Minibinder variants against a DSBA-like thioredoxin domain

The binder covered a surface of helices and loops on a DSBA-like thioredoxin domain-containing protein from Actinomycetota. Aromatic side chains lay beside a positively charged patch there, with polar loop residues nearby. All structures and outcomes below were computed, and none was measured.

Target sequence: MKVTYWSDFACPYCYVGETRLHKAIESLGLADDVEVEMKAFELYPDAPREVQGTTLDRFARKYRLTRAAARQRIDSISAMGRAEGIDFNYATTRNTNMFDAHRLTKLAHEQGNTRFEELCFHAYFVDNEVMSDHAVLRRLAKQAGLPEADVERVLSSDEYADAVRADEREAHSMGVNAVPFFVVDGKYTISGAQPIEEMTRVLTNARDAALAEDTTEGGACGPEGCAI

Starting 84-residue binder: GLYDTMRELGFDAEDLMMLTQVIVDEAAKRGATVDDPRVQAKLFAFLQELAPELEYPEEVFESIEEFFLQIISREELEAYLKEN

This is the structural model for those sequences.
């Protein structure tokens, strides 16, 4: 089984959705049978590399809210992450350009490494680190086990820039305009940070459809989702 | 669809992410449909916060059905409606 998903490190629902997906996979005993691939999406493609403030500051300005009202909305989102065991500090995140983090995620994926993307989400939402900072990215890549020479080659060049842009174009050509967005076996879709029960249901149907195809050579849609 | 309409109205990717999750949360909490007045009221209130110059949400309701069908299957939506 393969799950691909469009995601961004600045997206709180992407972090929650990924966490719920992994819990659903584990609850089904599928941890060794599912490949998960993150594809790039950018919520803030024009974000500067330098910190302009916190998410609380940005929400209050963008939505013309008092800081108290902006905090209440942000705390509601943070509570969703905490229900999944993530110590979310969303109000104090420092949003910057995510492009280089996505480029390194492409390097990680080519090496079968999903730990780098997990460390990036944690660094941004829990530790409130600056994801445009190459010193931060080098440290996270080292922690993930990516070879230093490969990391330095990527960060000192435009390597994987075209691959990141290709993911973004693919999302738009498919009508994917909101993240997280999951595709299971190229057929079944999950939009947003769905409850674990819904993710479990979709994964179960994809597994059962794959087993039926092995016996009948039929390309049937599951009742919960069809091929795109 | 809804996303194209929203982008033409000036909503960005963050706004669309938040709108998507409002629908997901209301559907999960209520098992709600596009016809549920509480879902419509919640979405309308959210859209007014994002774009207070929106004069009328009727075009949005047409797009909301398309959006629900991207999140849940038509069979699920129809089964929910029959139970409620």
């Amino acid at each position: 089984m393969k799950v691909t998903y469009w995601s961004d490190f600045a997206c709180p629902y992407c972090y929650v959705g990924e966490t719920r997906l992994h819990k659903a996979i584990e609850s089904l005993g599928l941890a060794d049978d599912v490949e998960v691939e993150m594809k790039a999406f950018e919520l803030y493609p024009d974000a500067p590399r330098e910190v302009q403030g916190t998410t609380l500051d940005r929400f209050a300005r963008k939505y013309r809210l008092t800081r108290a009202a902006a905090r209440q909305r942000i705390d509601s989102i943070s509570a969703m992450g905490r229900a999944e065991g993530i110590d979310f500090n969303y109000a104090t995140t420092r949003n910057t350009n995510m492009f280089d983090a996505h480029r390194l995620t492409k390097l990680a994926h080519e090496q079968g490494n999903t730990r780098f993307e997990e460390l990036c989400f944690h660094a941004y939402f829990v530790d409130n680190e600056v994801m445009s900072d190459h010193a931060v990215l080098r440290r996270l890549a080292k922690q993930a086990g990516l070879p230093e020479a490969d990391v330095e080659r990527v960060l000192s060049s435009d390597e994987y820039a075209d691959a990141v842009r290709a993911d973004e174009r693919e999302a738009h050509s498919m009508g994917v305009n909101a993240v997280p967005f999951f595709v299971v076996d190229g057929k079944y879709t999950i939009s947003g940070a769905q409850p674990i029960e819904e993710m479990t249901r979709v994964l179960t149907n994809a597994r059962d459809a794959a087993l039926a195809e092995d016996t009948t050579e039929g390309g049937a849609c599951g009742p919960e989702g069809c091929a795109i | 669809g809804l996303y194209d309409t929203m982008r033409e109205l000036g909503f960005d990717a963050e706004d669309l992410m938040m709108l998507t999750q409002v629908i997901v949360d209301e559907a999960a909490k209520r098992g709600a449909t596009v016809d549920d007045p509480r879902v419509q009221a919640k979405l309308f209130a959210f859209l007014q916060e994002l774009a207070p110059e929106l004069e009328y949400p009727e075009e949005v309701f047409e797009s909301i059905e398309e959006f629900f069908l991207q999140i849940i299957s038509r069979e699920e939506l129809e089964a929910y409606l029959k139970e409620n």

The binder's second helix supplied most of the starting interface. Each candidate was made from the best design so far and compared with it, and only predicted improvements were carried forward.

1. M18I and E55G were made together. Binder M18, in helix 2, rested against target F59, while E55, in a loop, had no stable contact. Relative to the start, the pair raised predicted affinity and was kept. I18 met target F59 and Y63, and G55 grazed target R64. Binder L54 gained contact with target Y63, while binder E49 lost its salt bridge to target R73. Altered packing or a more flexible loop could have helped, but this candidate could not separate them.

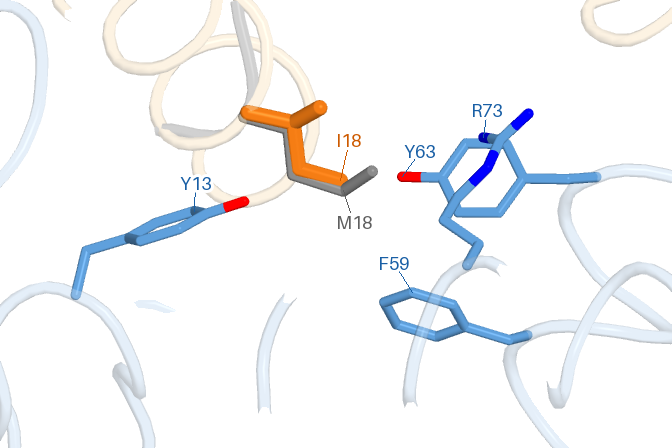
M18I near target Y13, F59, Y63 and R73, with the old side chain gray, the new one orange and target residues blue. Here and below, any dashes link polar atoms that lie close in one sampled model; the text counts only contacts that most of the models share.

2. T20I replaced a helix 2 threonine that brushed target A178 and G192. Predicted binding remained comparable. I20 settled against target A178, but the extra hydrophobic contact apparently offered little beside this loop.

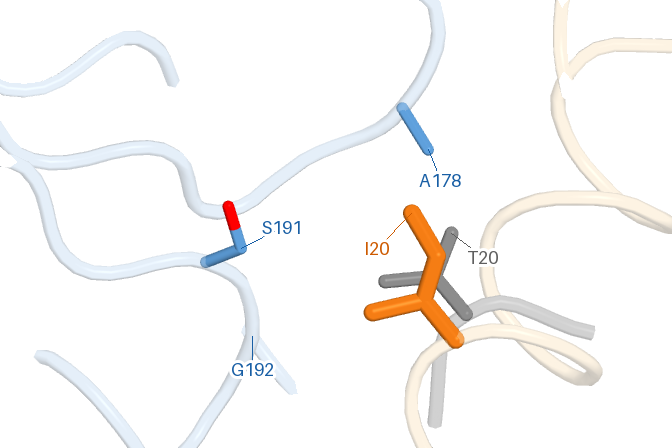
T20I with target A178, S191 and G192.

3. V24Y enlarged a helix 2 valine that lay against target Q194. Given this mutation, the binder was expected to bind about as well. Y24 reached target S191 as well as Q194, suggesting that a ring spread over these polar residues added little.

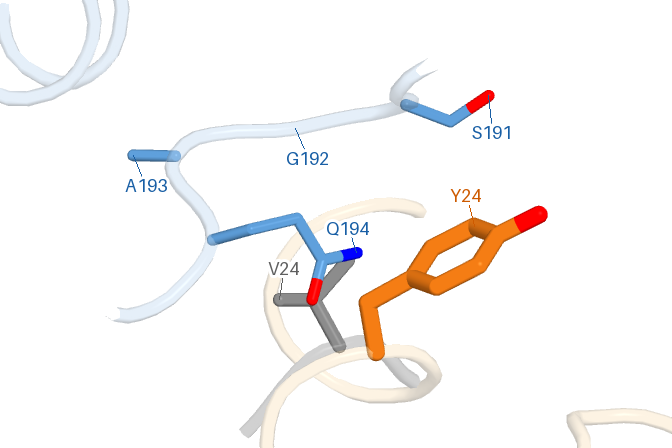
V24Y with target S191, G192, A193 and Q194.

4. I23G removed a helix 2 side chain that had no lasting contact with the target. The predicted consequence was a large improvement in binding, and the candidate became the best design so far. G23 made no lasting contact either. Binder E53 gained packing against target Y63 and L65, while binder I18 lost its contact with Y63. These shifts did not readily explain so large a gain, though removing bulk may have let the binder sit differently.

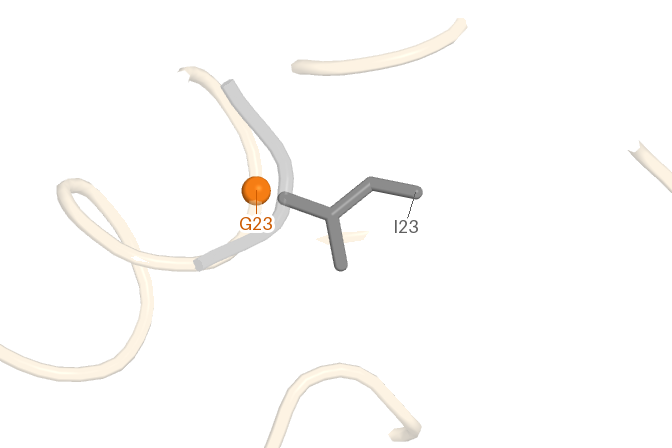
I23G, with no target residue close enough to be drawn.

5. L69S and Q70E changed two helix 4 residues that did not engage the target. The modelled complex showed essentially unchanged binding. The new residues also stayed off the interface, which probably explained their small effect.

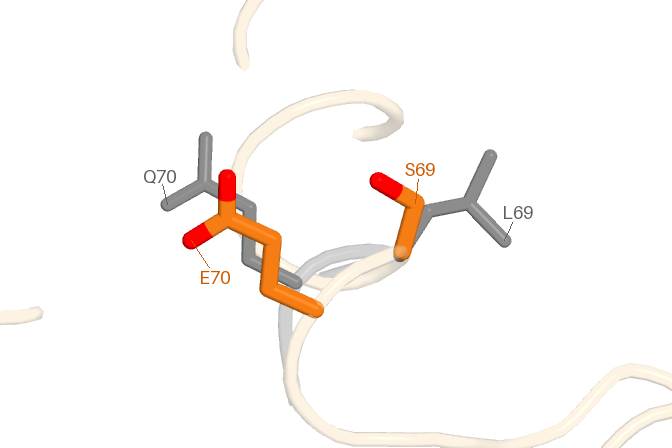
L69S and Q70E, with no target residue close enough to be drawn.

6. E14R and D15E altered adjacent acids in helix 2. Binder E14 formed salt bridges with target R58 and K62, hydrogen-bonded to Y44 and lay against Y44 and F59. Binder D15 paired with target K62 and hydrogen-bonded to Y63. The sequence was predicted to bind far more loosely. It could not be placed reliably on the target, so its contacts were unknown. Repulsion between arginine and the basic patch was plausible, although the longer acid at 15 may have contributed.

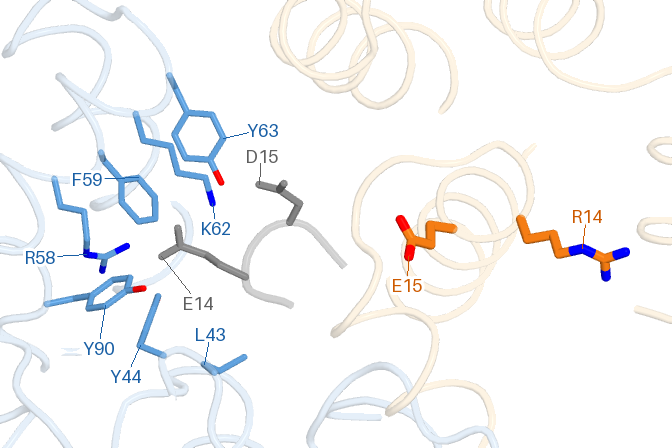
E14R and D15E laid onto the earlier design's pose, with target L43, Y44, R58, F59, K62, Y63 and Y90.

7. D15Y and I18F replaced the aspartate bonded to target K62 and Y63 and the isoleucine touching target F59. Against the best design so far, they lowered predicted affinity. Y15 leaned on K62 and Y63 without either polar bond, while F18 reached target Y13, F59, Y63 and I77. The wider packing may have failed to repay the lost bonds, or the rings may have crowded the site.

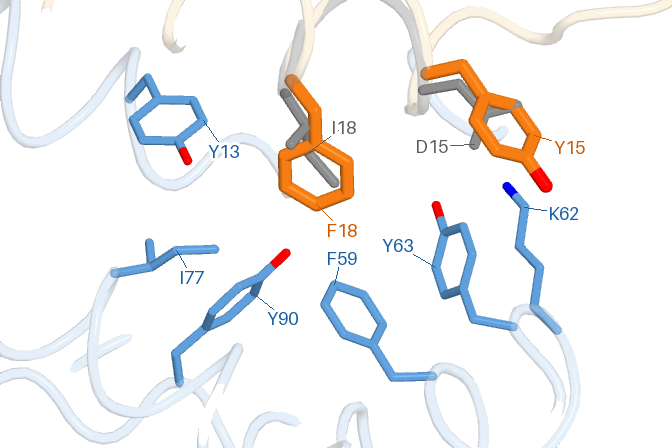
I18F and D15Y with target Y13, F59, K62, Y63, I77 and Y90.

8. D4T changed a helix 1 aspartate that hydrogen-bonded to target N177. Computed binding stayed about level. T4 only skimmed N177, so that bond appeared dispensable.

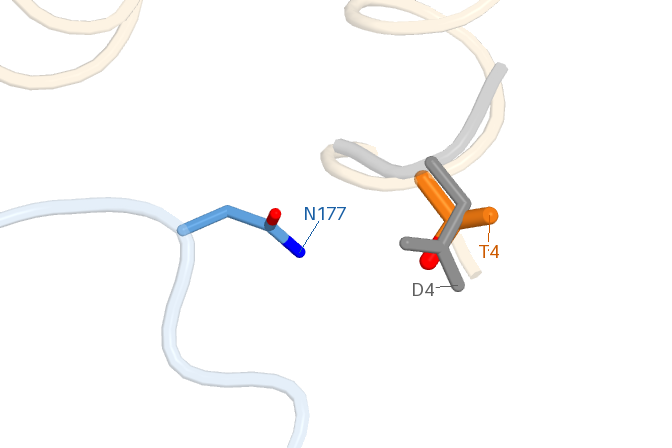
D4T with target N177.

9. E53I replaced a helix 3 glutamate that lay along target Y63 and L65 and formed a salt bridge with R73. The binder was expected to bind much as before. I53 contacted target Y63 and R64 and made a backbone hydrogen bond to R64, perhaps offsetting the lost salt bridge.

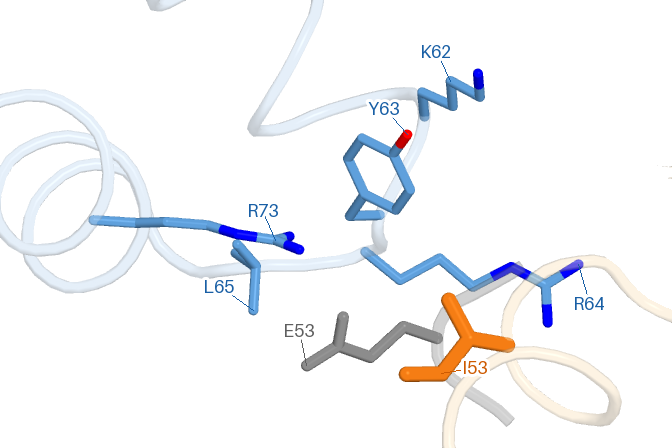
E53I with target K62, Y63, R64, L65 and R73.

10. Q21N shortened a helix 2 glutamine that fitted against target Y13, M80 and A193 and hydrogen-bonded to the A193 backbone. The computed result was worse binding. N21 still touched Y13 and bonded to the backbones of target V179 and A193, but lost the packing against M80 and A193. Glutamine's reach seemed to matter more than an added hydrogen bond.

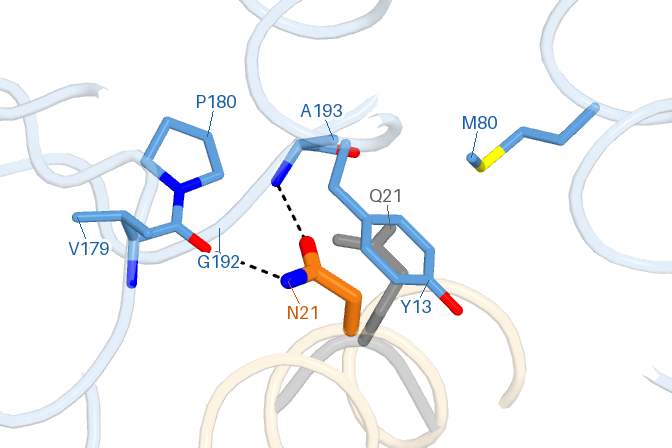
Q21N with target Y13, M80, V179, P180, G192 and A193.

11. I18M put methionine back where isoleucine touched target F59. The modelled complex showed improved binding, and the mutation was carried forward. M18 spanned target F59 and Y63, and binder E49 regained its salt bridge to target R73. The flexible chain probably fitted these rings better than branched isoleucine. This pointed to E55G as the useful part of candidate 1, although G23 had since changed the background.

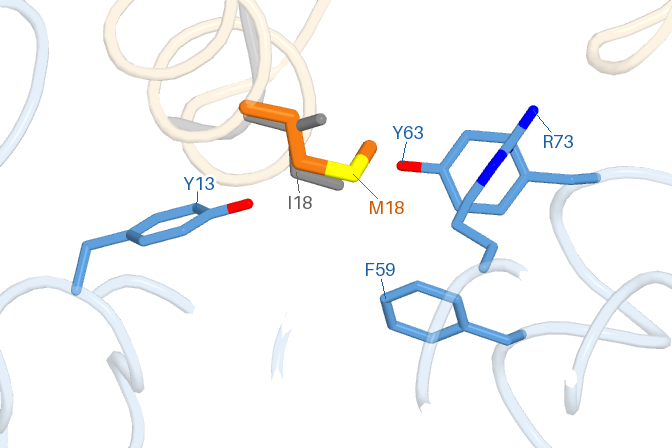
I18M with target Y13, F59, Y63 and R73.

12. Y3M and G23V came together. Binder Y3, in helix 1, lay across target N177, A178, P223 and E224, and G23 now lightly touched target P223. The sequence was predicted to bind much more loosely. M3 kept only a faint contact with N177, and V23 had no stable contact. Losing the ring's broad surface and restoring bulk at 23 were both plausible causes, the latter consistent with candidate 4.

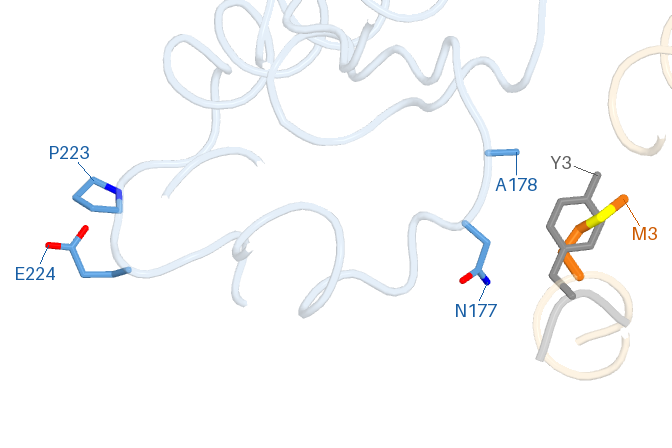
Y3M with target N177, A178, P223 and E224.

13. D4V and D15L replaced one aspartate that by now only grazed target N177 and another bonded to target K62 and Y63. They lowered predicted affinity far below that of the best design so far. V4 still grazed N177, whereas L15 lost both bonds and scarcely met Y63. Since position 4 had tolerated threonine, D15L was the likelier cause, though it was not tested alone.

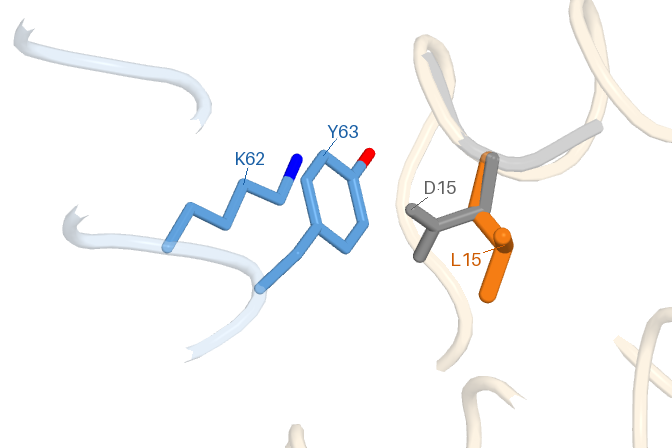
D15L with target K62 and Y63.

14. D15N and L16K changed that same partner of target K62 and Y63, along with a helix 2 leucine that brushed target N177 and A178. Predicted binding remained comparable. N15 lost the salt bridge but kept the hydrogen bond to Y63, and K16 stayed peripheral. Binder M18 also lost its packing against target F59 and Y63. Set beside the other substitutions at 15, this suggested that a short hydrogen-bonding side chain mattered more than charge.

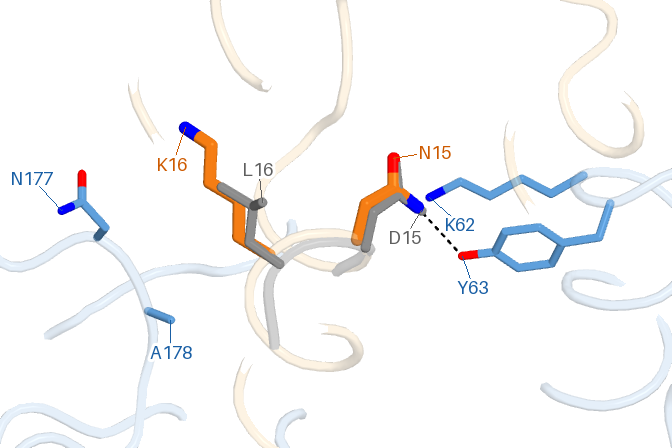
D15N and L16K with target K62, Y63, N177 and A178.

15. L54Y replaced a helix 3 leucine nestled against target K62 and Y63. With this mutation, the binder was expected to bind worse. Y54 made only glancing contact with K62, and binder E53 lost its salt bridge to target R73. The larger, rigid ring probably could not occupy leucine's space.

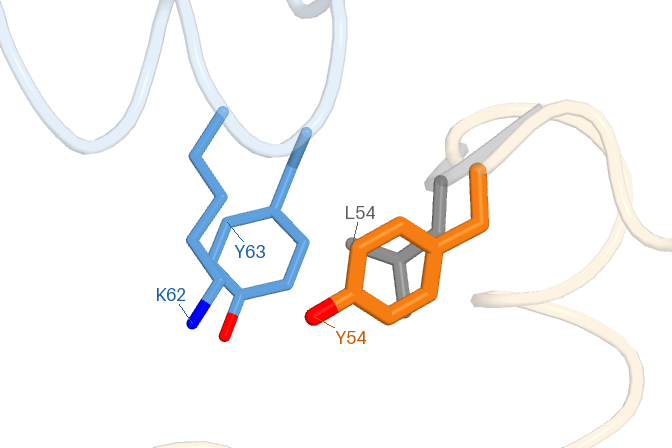
L54Y with target K62 and Y63.

Candidate 11 was the best overall, with a confidently modelled interface and far better predicted binding than the start. With M18 restored, it differed from the start only by I23G and E55G.

Final binder: GLYDTMRELGFDAEDLMMLTQVGVDEAAKRGATVDDPRVQAKLFAFLQELAPELGYPEEVFESIEEFFLQIISREELEAYLKEN

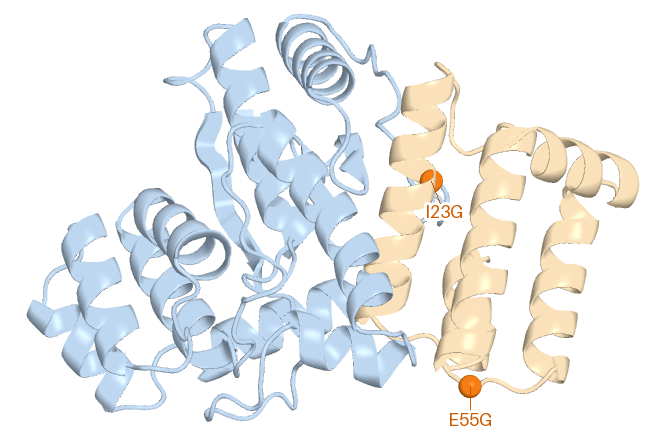
The final complex, with the target pale blue, the binder pale orange and the positions changed by I23G and E55G as orange spheres.

The predictions favored a binder anchored by helix 2. They suggested an acid at 14 facing target R58 and K62, and a short polar residue at 15 bonding to target Y63, although both positions were only tested in paired mutations. Methionine was preferred at 18, against target F59 and Y63, and glutamine at 21, reaching target M80 and A193. Binder A13 and M17 also sat in the interface but were never varied.

Around this core, the predictions favored glycine at 23 and leucine at 54 and, less certainly, tyrosine at 3 and glycine at 55. Binder positions 4, 16, 20, 24, 53, 69 and 70 accepted substitutions without clear benefit. The changes to avoid were bulk at 23, a shorter side chain at 21, tyrosine at 54, and probably a positive charge at 14 or a large hydrophobic residue at 15.